The binder covers a surface of an XRE family transcriptional regulator from Morganellaceae where several strands lie beside a helix near the N-terminus. The patch is largely hydrophobic, with acidic residues around its edges.

Target sequence: MEYQVPDTILKILADFPPEYICYVLNLHWDVLAYNQKADLYFHFSDYCTENRNYLYLLFMDPRYKTRINDWEHTADRLLASFRRDHARAKNDPNIRKLIAKLNCSSPEFKHMWEKHEIYPPCDGVRTLNFAGKNERYEYTSLAFDLEKYNRILVYIPKDK

Starting sequence of the 87-residue helical minibinder: SESEDVKRAKEKKKLVGKIMIKIAEHYMKSSNPKVYPLAKESYDLAKDAFKEISNNTNLSTKEKIKKFGSKVENAYLELLEEIEKLQ

Predicted structure:
Amino acid sequence: MEYQVPDTILKILADFPPEYICYVLNLHWDVLAYNQKADLYFHFSDYCTENRNYLYLLFMDPRYKTRINDWEHTADRLLASFRRDHARAKNDPNIRKLIAKLNCSSPEFKHMWEKHEIYPPCDGVRTLNFAGKNERYEYTSLAFDLEKYNRILVYIPKDK
Amino acid sequence: SESEDVKRAKEKKKLVGKIMIKIAEHYMKSSNPKVYPLAKESYDLAKDAFKEISNNTNLSTKEKIKKFGSKVENAYLELLEEIEKLQ
């Protein structure tokens, strides 16, 4: 069954300044919508809907390893966040399918998943590398759909 | 520095507040008698939080952000819970 992102959320994405990185995730981190800068940095439009999943891209698109500063540390923290989302999803078969796919395809994912590190919530700052420069972003997410656990993510550039 | 940390917290709360305000405005168009009051409360609280953050009061900016962030977030969660019942 195909979910439609509410027009209000799409308008919010369009209304943010173009220098913000904005995208929408569902519970298992499929990318449901994104702005131009999110696409520039994370390459969402290079993937068909079936493969447009943030966790999948994090481990399978090699451009993420250079884009995200200290990728290994950041990926481990992101995976811990995904586990928390998974615990609340009950027995969602799409999450199980995604994990199986990544375990088969990414030795790095398999290692981190088996390690099962637990991390406190981070400070909401992410460093991204673009065009040879480190850029700092303050980011946040806000759920707008409790039943489906959809949320909007927004990264605001820092002056540094 | 403490100033930089406070600025980041302010920007984050402003961003969350803007998103909440737009979502609440959408649901203020609802004719559902349980949704409209929650949407209006979320809208009003988020707008009040922006006023209080910009106001030169005796509370530190950090204390204001923490206090009003929780209040706005709780109202927003109540709105989402009621919207979920409609689905």

All structures and binding effects here are computed predictions, not measurements. Each trial mutates the best design so far, called the reference. The first reference is the starting design, which cannot be placed reliably on the target.

## Trial 1: I23->E

The mutation I23->E, in binder helix 1, loosens the predicted hold on the target. A hydrophobic side chain becomes a charged one, but neither design docks convincingly, so no contact explains the loss.

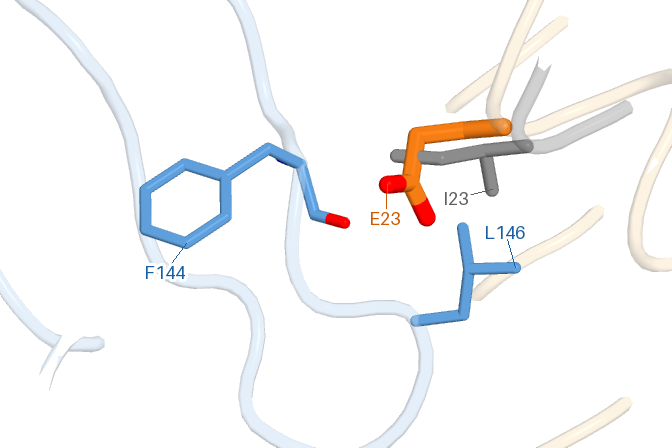
I23->E near target F144 and L146, with the old binder laid onto the new pose, the old side chain gray, the new one orange and target residues blue. Dashes in these pictures mark polar contacts in a single prediction; the description keeps to bonds found in a majority of the models.

## Trial 2: R8->L and I23->F

Together, R8->L and I23->F in helix 1 move predicted binding in no clear direction. L8 rests against target V125 and K158, and F23 against target F144, but these contacts bring no evident advantage. Neither mutation is kept.

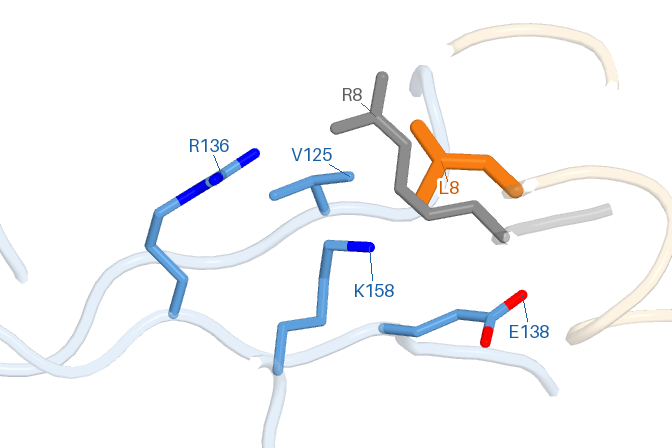
R8->L with target V125, R136, E138 and K158.

## Trial 3: L15->H

For L15->H in helix 1, predicted binding is lower. A polar ring may be a poor substitute for leucine here, though without a dependable pose that remains a guess.

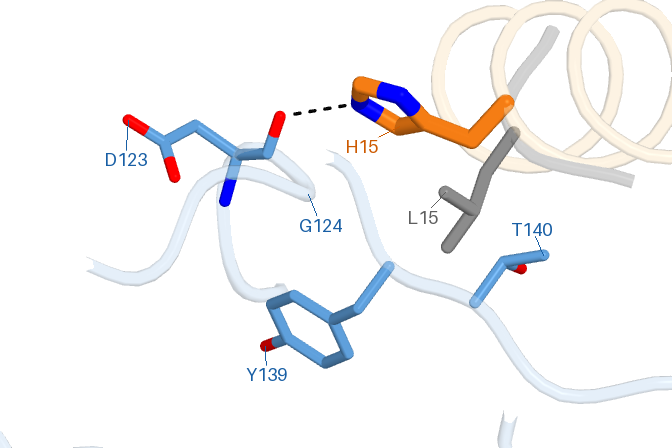
L15->H with target D123, G124, Y139 and T140, the old binder laid onto the new pose.

## Trial 4: V16->A and L77->F

Modelling V16->A in helix 1 with L77->F in helix 3 gives essentially unaltered binding. One side chain shrinks and the other grows, yet the binder's placement stays uncertain. The starting design remains the reference.

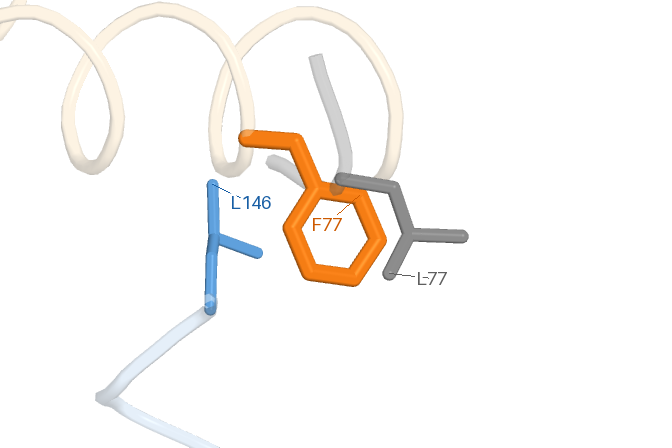
L77->F with target L146.

## Trial 5: K18->Y

Against the reference, the predicted binding outcome for K18->Y is a gain. The binder now adopts a defined pose, with Y18 on helix 1 lying against target F16. An aromatic ring probably suits this hydrophobic loop residue better than a flexible, charged lysine does. Y18 is carried forward.

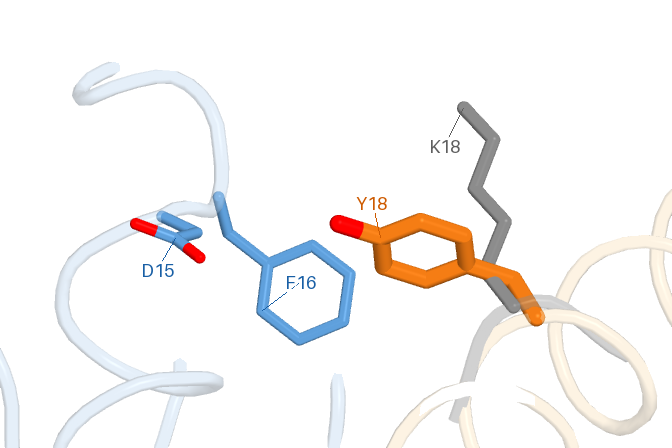
K18->Y with target D15 and F16.

## Trial 6: E4->R and E11->A

The binder carrying E4->R and E11->A underperforms the reference in predicted binding. Both sit early in helix 1, where E4 has no consistent partner and E11 only grazes target E138. Such slight contacts do not explain why the variant loses its defined pose, and neither mutation can be blamed individually.

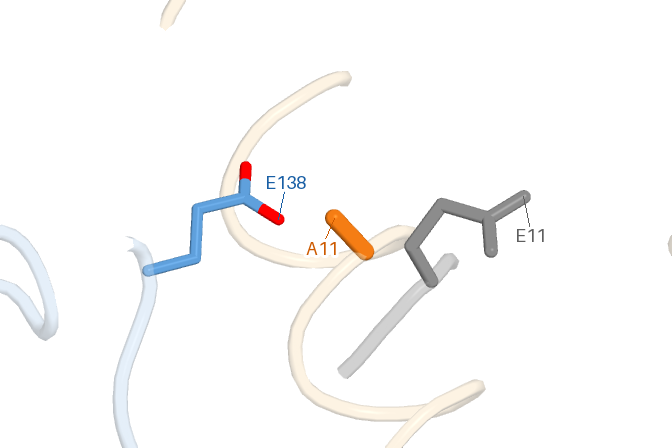
E11->A with target E138.

## Trial 7: L15->F

With L15->F, the modelled hold on the target is looser. Binder L15 nestles among target F16, T140, V154 and I156, whereas the variant has no reliable placement. The rigid ring may fit this space less well than leucine's branched tip.

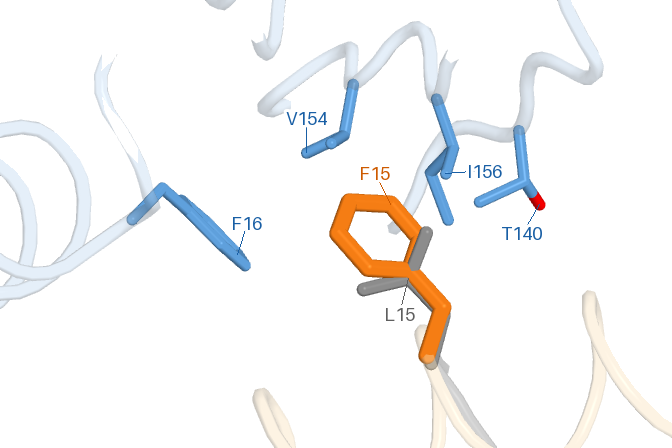
L15->F laid onto the earlier design's pose, with target F16, T140, V154 and I156.

## Trial 8: V16->R

V16->R moves predicted binding upward. Like valine, arginine contacts target T140, but it also hydrogen-bonds to the backbone of target S141. Its reach to this strand plausibly outweighs a lost contact between binder E81 and target L146. R16 joins Y18 in the reference.

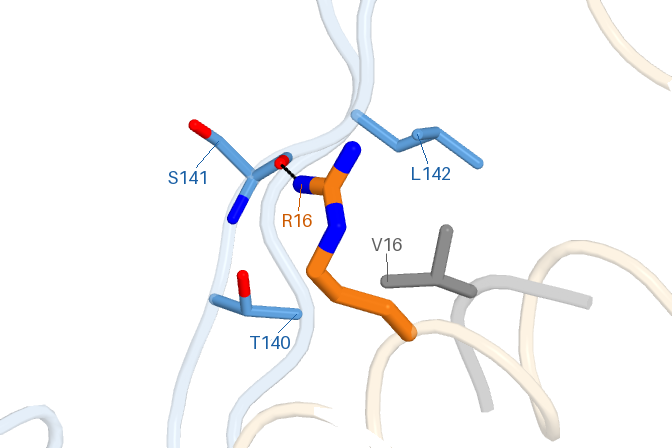
V16->R with target T140, S141 and L142.

## Trial 9: L15->Y and Y18->Q

For L15->Y with Y18->Q, predicted binding is far lower. In the reference, L15 lies on target Y139, T140 and I156, while Y18 covers target F16. The variant no longer docks convincingly, perhaps because neighbouring hydrophobic contacts are disturbed at once.

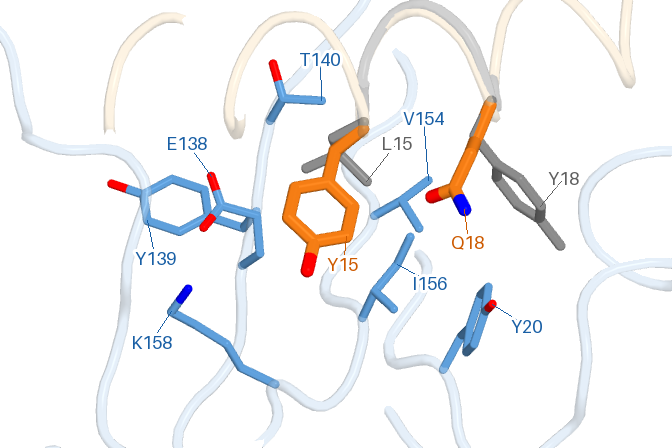
L15->Y and Y18->Q laid onto the earlier design's pose, with target Y20, Y139, T140 and I156 among the residues drawn.

## Trial 10: L15->F

Modelling L15->F, now alongside R16, gives impaired binding. Of leucine's target partners Y139, T140 and I156, phenylalanine retains only I156. Binder R16 also leaves target T140, and binder R8 approaches the similarly charged target K158, suggesting that the ring unsettles the surrounding interface.

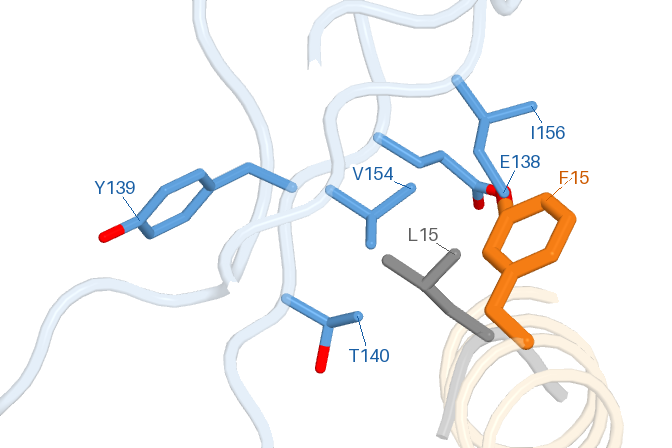
L15->F with target E138, Y139, T140, V154 and I156.

## Trial 11: L15->A and L80->P

Relative to the reference, L15->A with L80->P is a predicted loss in binding. The pose shifts, and A15 meets target F16 instead of the strands. In helix 3, L80 spans target F144 and L146, but P80 reaches only L146. Binder K12 gains a salt bridge to target E138, while binder I23, H26 and L77 lose contacts with target I12, T8 and L146, respectively. Either reduced hydrophobic bulk or proline's tendency to distort helices could be responsible.

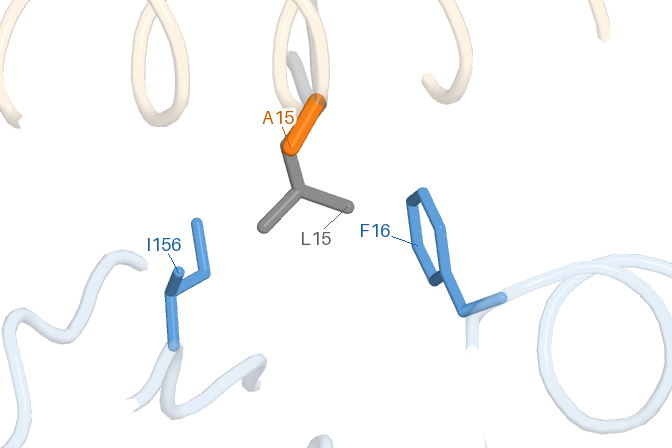
L15->A with target F16 and I156, the old binder laid onto the new pose.

## Trial 12: L80->K

The binder carrying L80->K falls far short of the reference in predicted binding. Leucine's contacts with target F144 and L146 give way to an uncertain pose. Pressing a charged amine against these nonpolar side chains is likely to be costly.

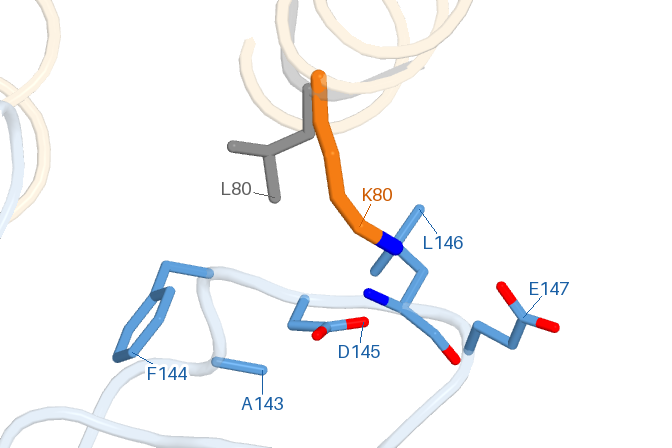
L80->K laid onto the earlier design's pose, with target A143 through E147.

## Trial 13: M20->L

M20->L in helix 1 makes the predicted hold much looser. Methionine leans on target L142, and with leucine the binder cannot be placed reliably. Both are hydrophobic, so the difference probably lies in shape: a slender, flexible chain can fit where a branched one cannot.

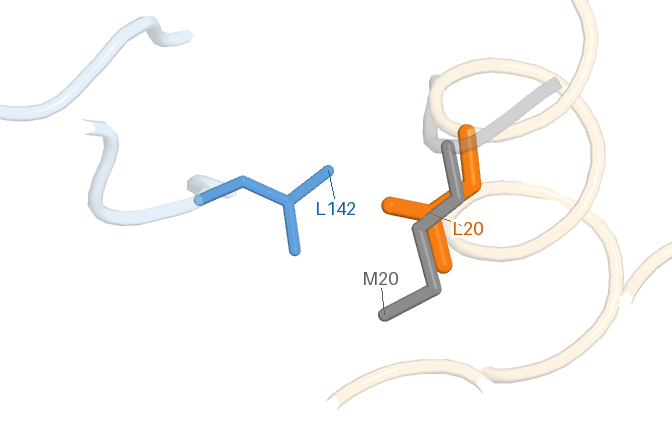
M20->L with target L142.

## Trial 14: L15->M and L80->W

L15->M with L80->W sends predicted binding sharply downward. The leucines engage the target's strands and its F144/L146 loop, respectively, but the variant finds no settled pose. Hydrophobicity alone seems insufficient, although the two mutations' contributions cannot be separated.

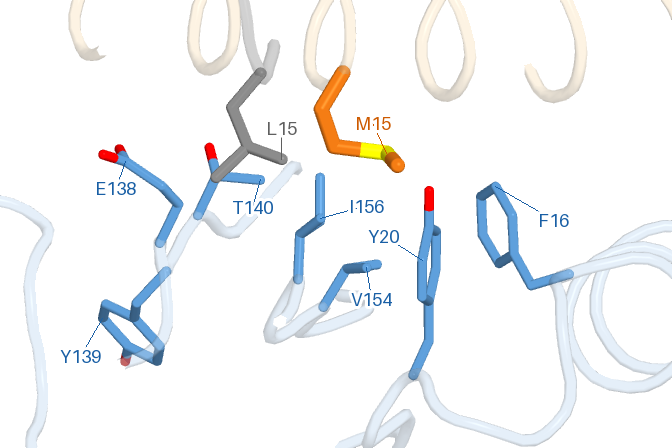
L15->M with target F16, Y20, E138 through T140, V154 and I156.

## Trial 15: E11->A and E84->K

For E11->A with E84->K, predicted binding is higher. In the reference, each glutamate sits near a target acid: E11 by E138, and E84, on helix 3, by D145. A11 makes no lasting contact, while K84 gives up a hydrogen bond to the target L146 backbone and lies along L146 and E147.

Elsewhere, binder L15 and E81 regain target F16 and L146, binder I23 and L77 lose target I12 and L146, and binder R8 nears target K158. Relief of repulsion between acids is a plausible explanation, though neither mutation is tested alone. Both are carried forward.

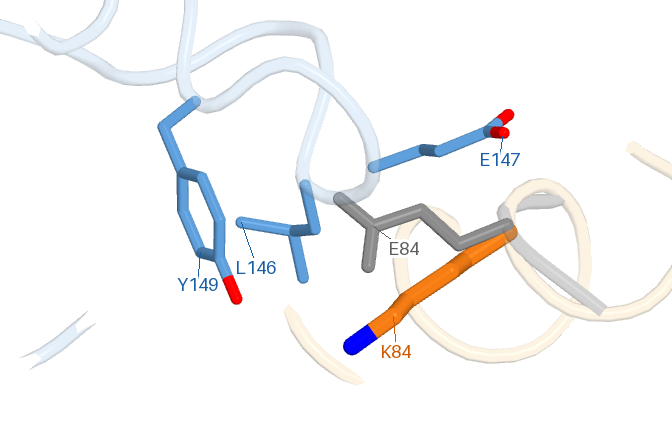
E84->K with target L146, E147 and Y149, the old binder laid onto the new pose.

## Trial 16: I19->V and H26->E

Modelling I19->V with H26->E, both in helix 1, gives improved binding. The pose shifts, and the smaller V19 keeps target L142 while trading F16 and I152 for V154. E26 loses histidine's hydrogen bond to target T8 but lies against T8, K11 and I12, despite the nearby negative charge of target D15.

Binder R8 gains a salt bridge to target D123, binder K12 leaves target T140, and binder L15 exchanges target F16 and V154 for E138. The benefit may come from this overall reseating rather than from either side chain. Both mutations enter the reference.

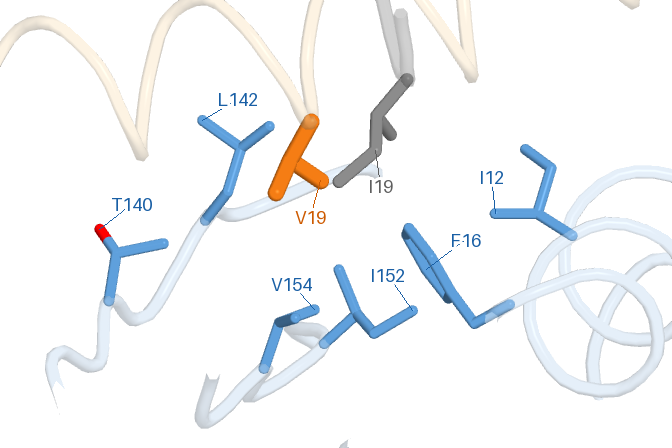
I19->V with target I12, F16, T140, L142, I152 and V154.

## Trial 17: L15->F

Against this reference, the predicted binding outcome for L15->F is a large loss. Leucine touches target E138, Y139, T140 and I156, whereas phenylalanine meets F16, T140 and V154 in a shifted pose. Binder R8 loses its salt bridge to target D123, and binder Y18 parts from target Y20. A new salt bridge between binder E4 and target K158 apparently cannot compensate, and leucine stays.

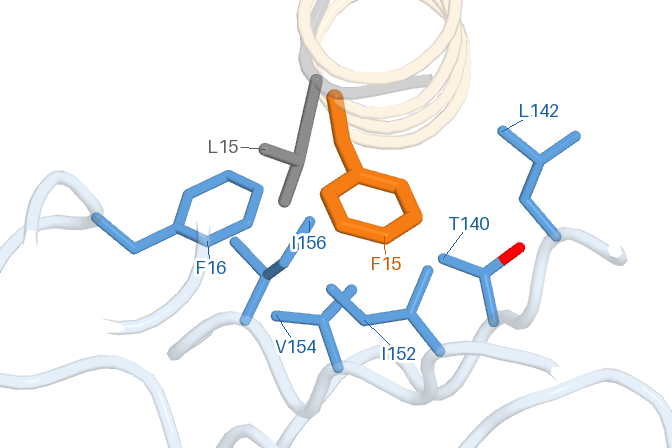
L15->F with target F16, T140, L142, I152, V154 and I156, the old binder laid onto the new pose.

## What the target wants

The best design comes from trial 16 and carries E11->A, V16->R, K18->Y, I19->V, H26->E and E84->K. It has a confidently modelled interface and is predicted to bind far better than the start.

Final sequence: SESEDVKRAKAKKKLRGYVMIKIAEEYMKSSNPKVYPLAKESYDLAKDAFKEISNNTNLSTKEKIKKFGSKVENAYLELLEEIKKLQ

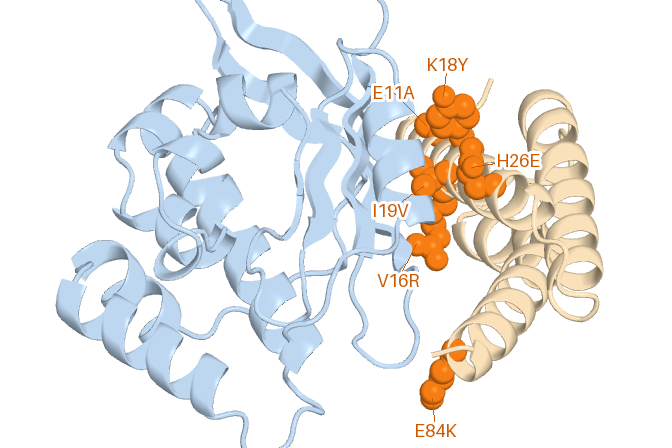
The final complex, with the target pale blue, the binder pale orange and side chains that differ from the start as orange spheres.

The predictions favor a closely fitted hydrophobic face on binder helix 1. That means leucine at 15 against the target's strands, an aromatic at 18 against target F16 and Y20, and flexible methionine at 20 on target L142. Aliphatic V19 and I23 extend this face over target V154, I9 and I12. On helix 3, leucine is favored at 80 against target F144 and L146, while the untested binder Y76 contacts target L142 and the A143 backbone.

Around this core, the predictions favor long, basic binder side chains: R16 reaches the target S141 backbone, K12 the C122 backbone, R8 the D123 carboxylate, and K84 lies by E147. The support for A11 with K84, and for V19 with E26, applies only to the pairs.

They argue against rings at binder position 15, leucine at 20, glutamate at 23 and lysine at 80, and probably against acids facing target E138 and D145. On this surface, shape appears to matter as much as hydrophobicity.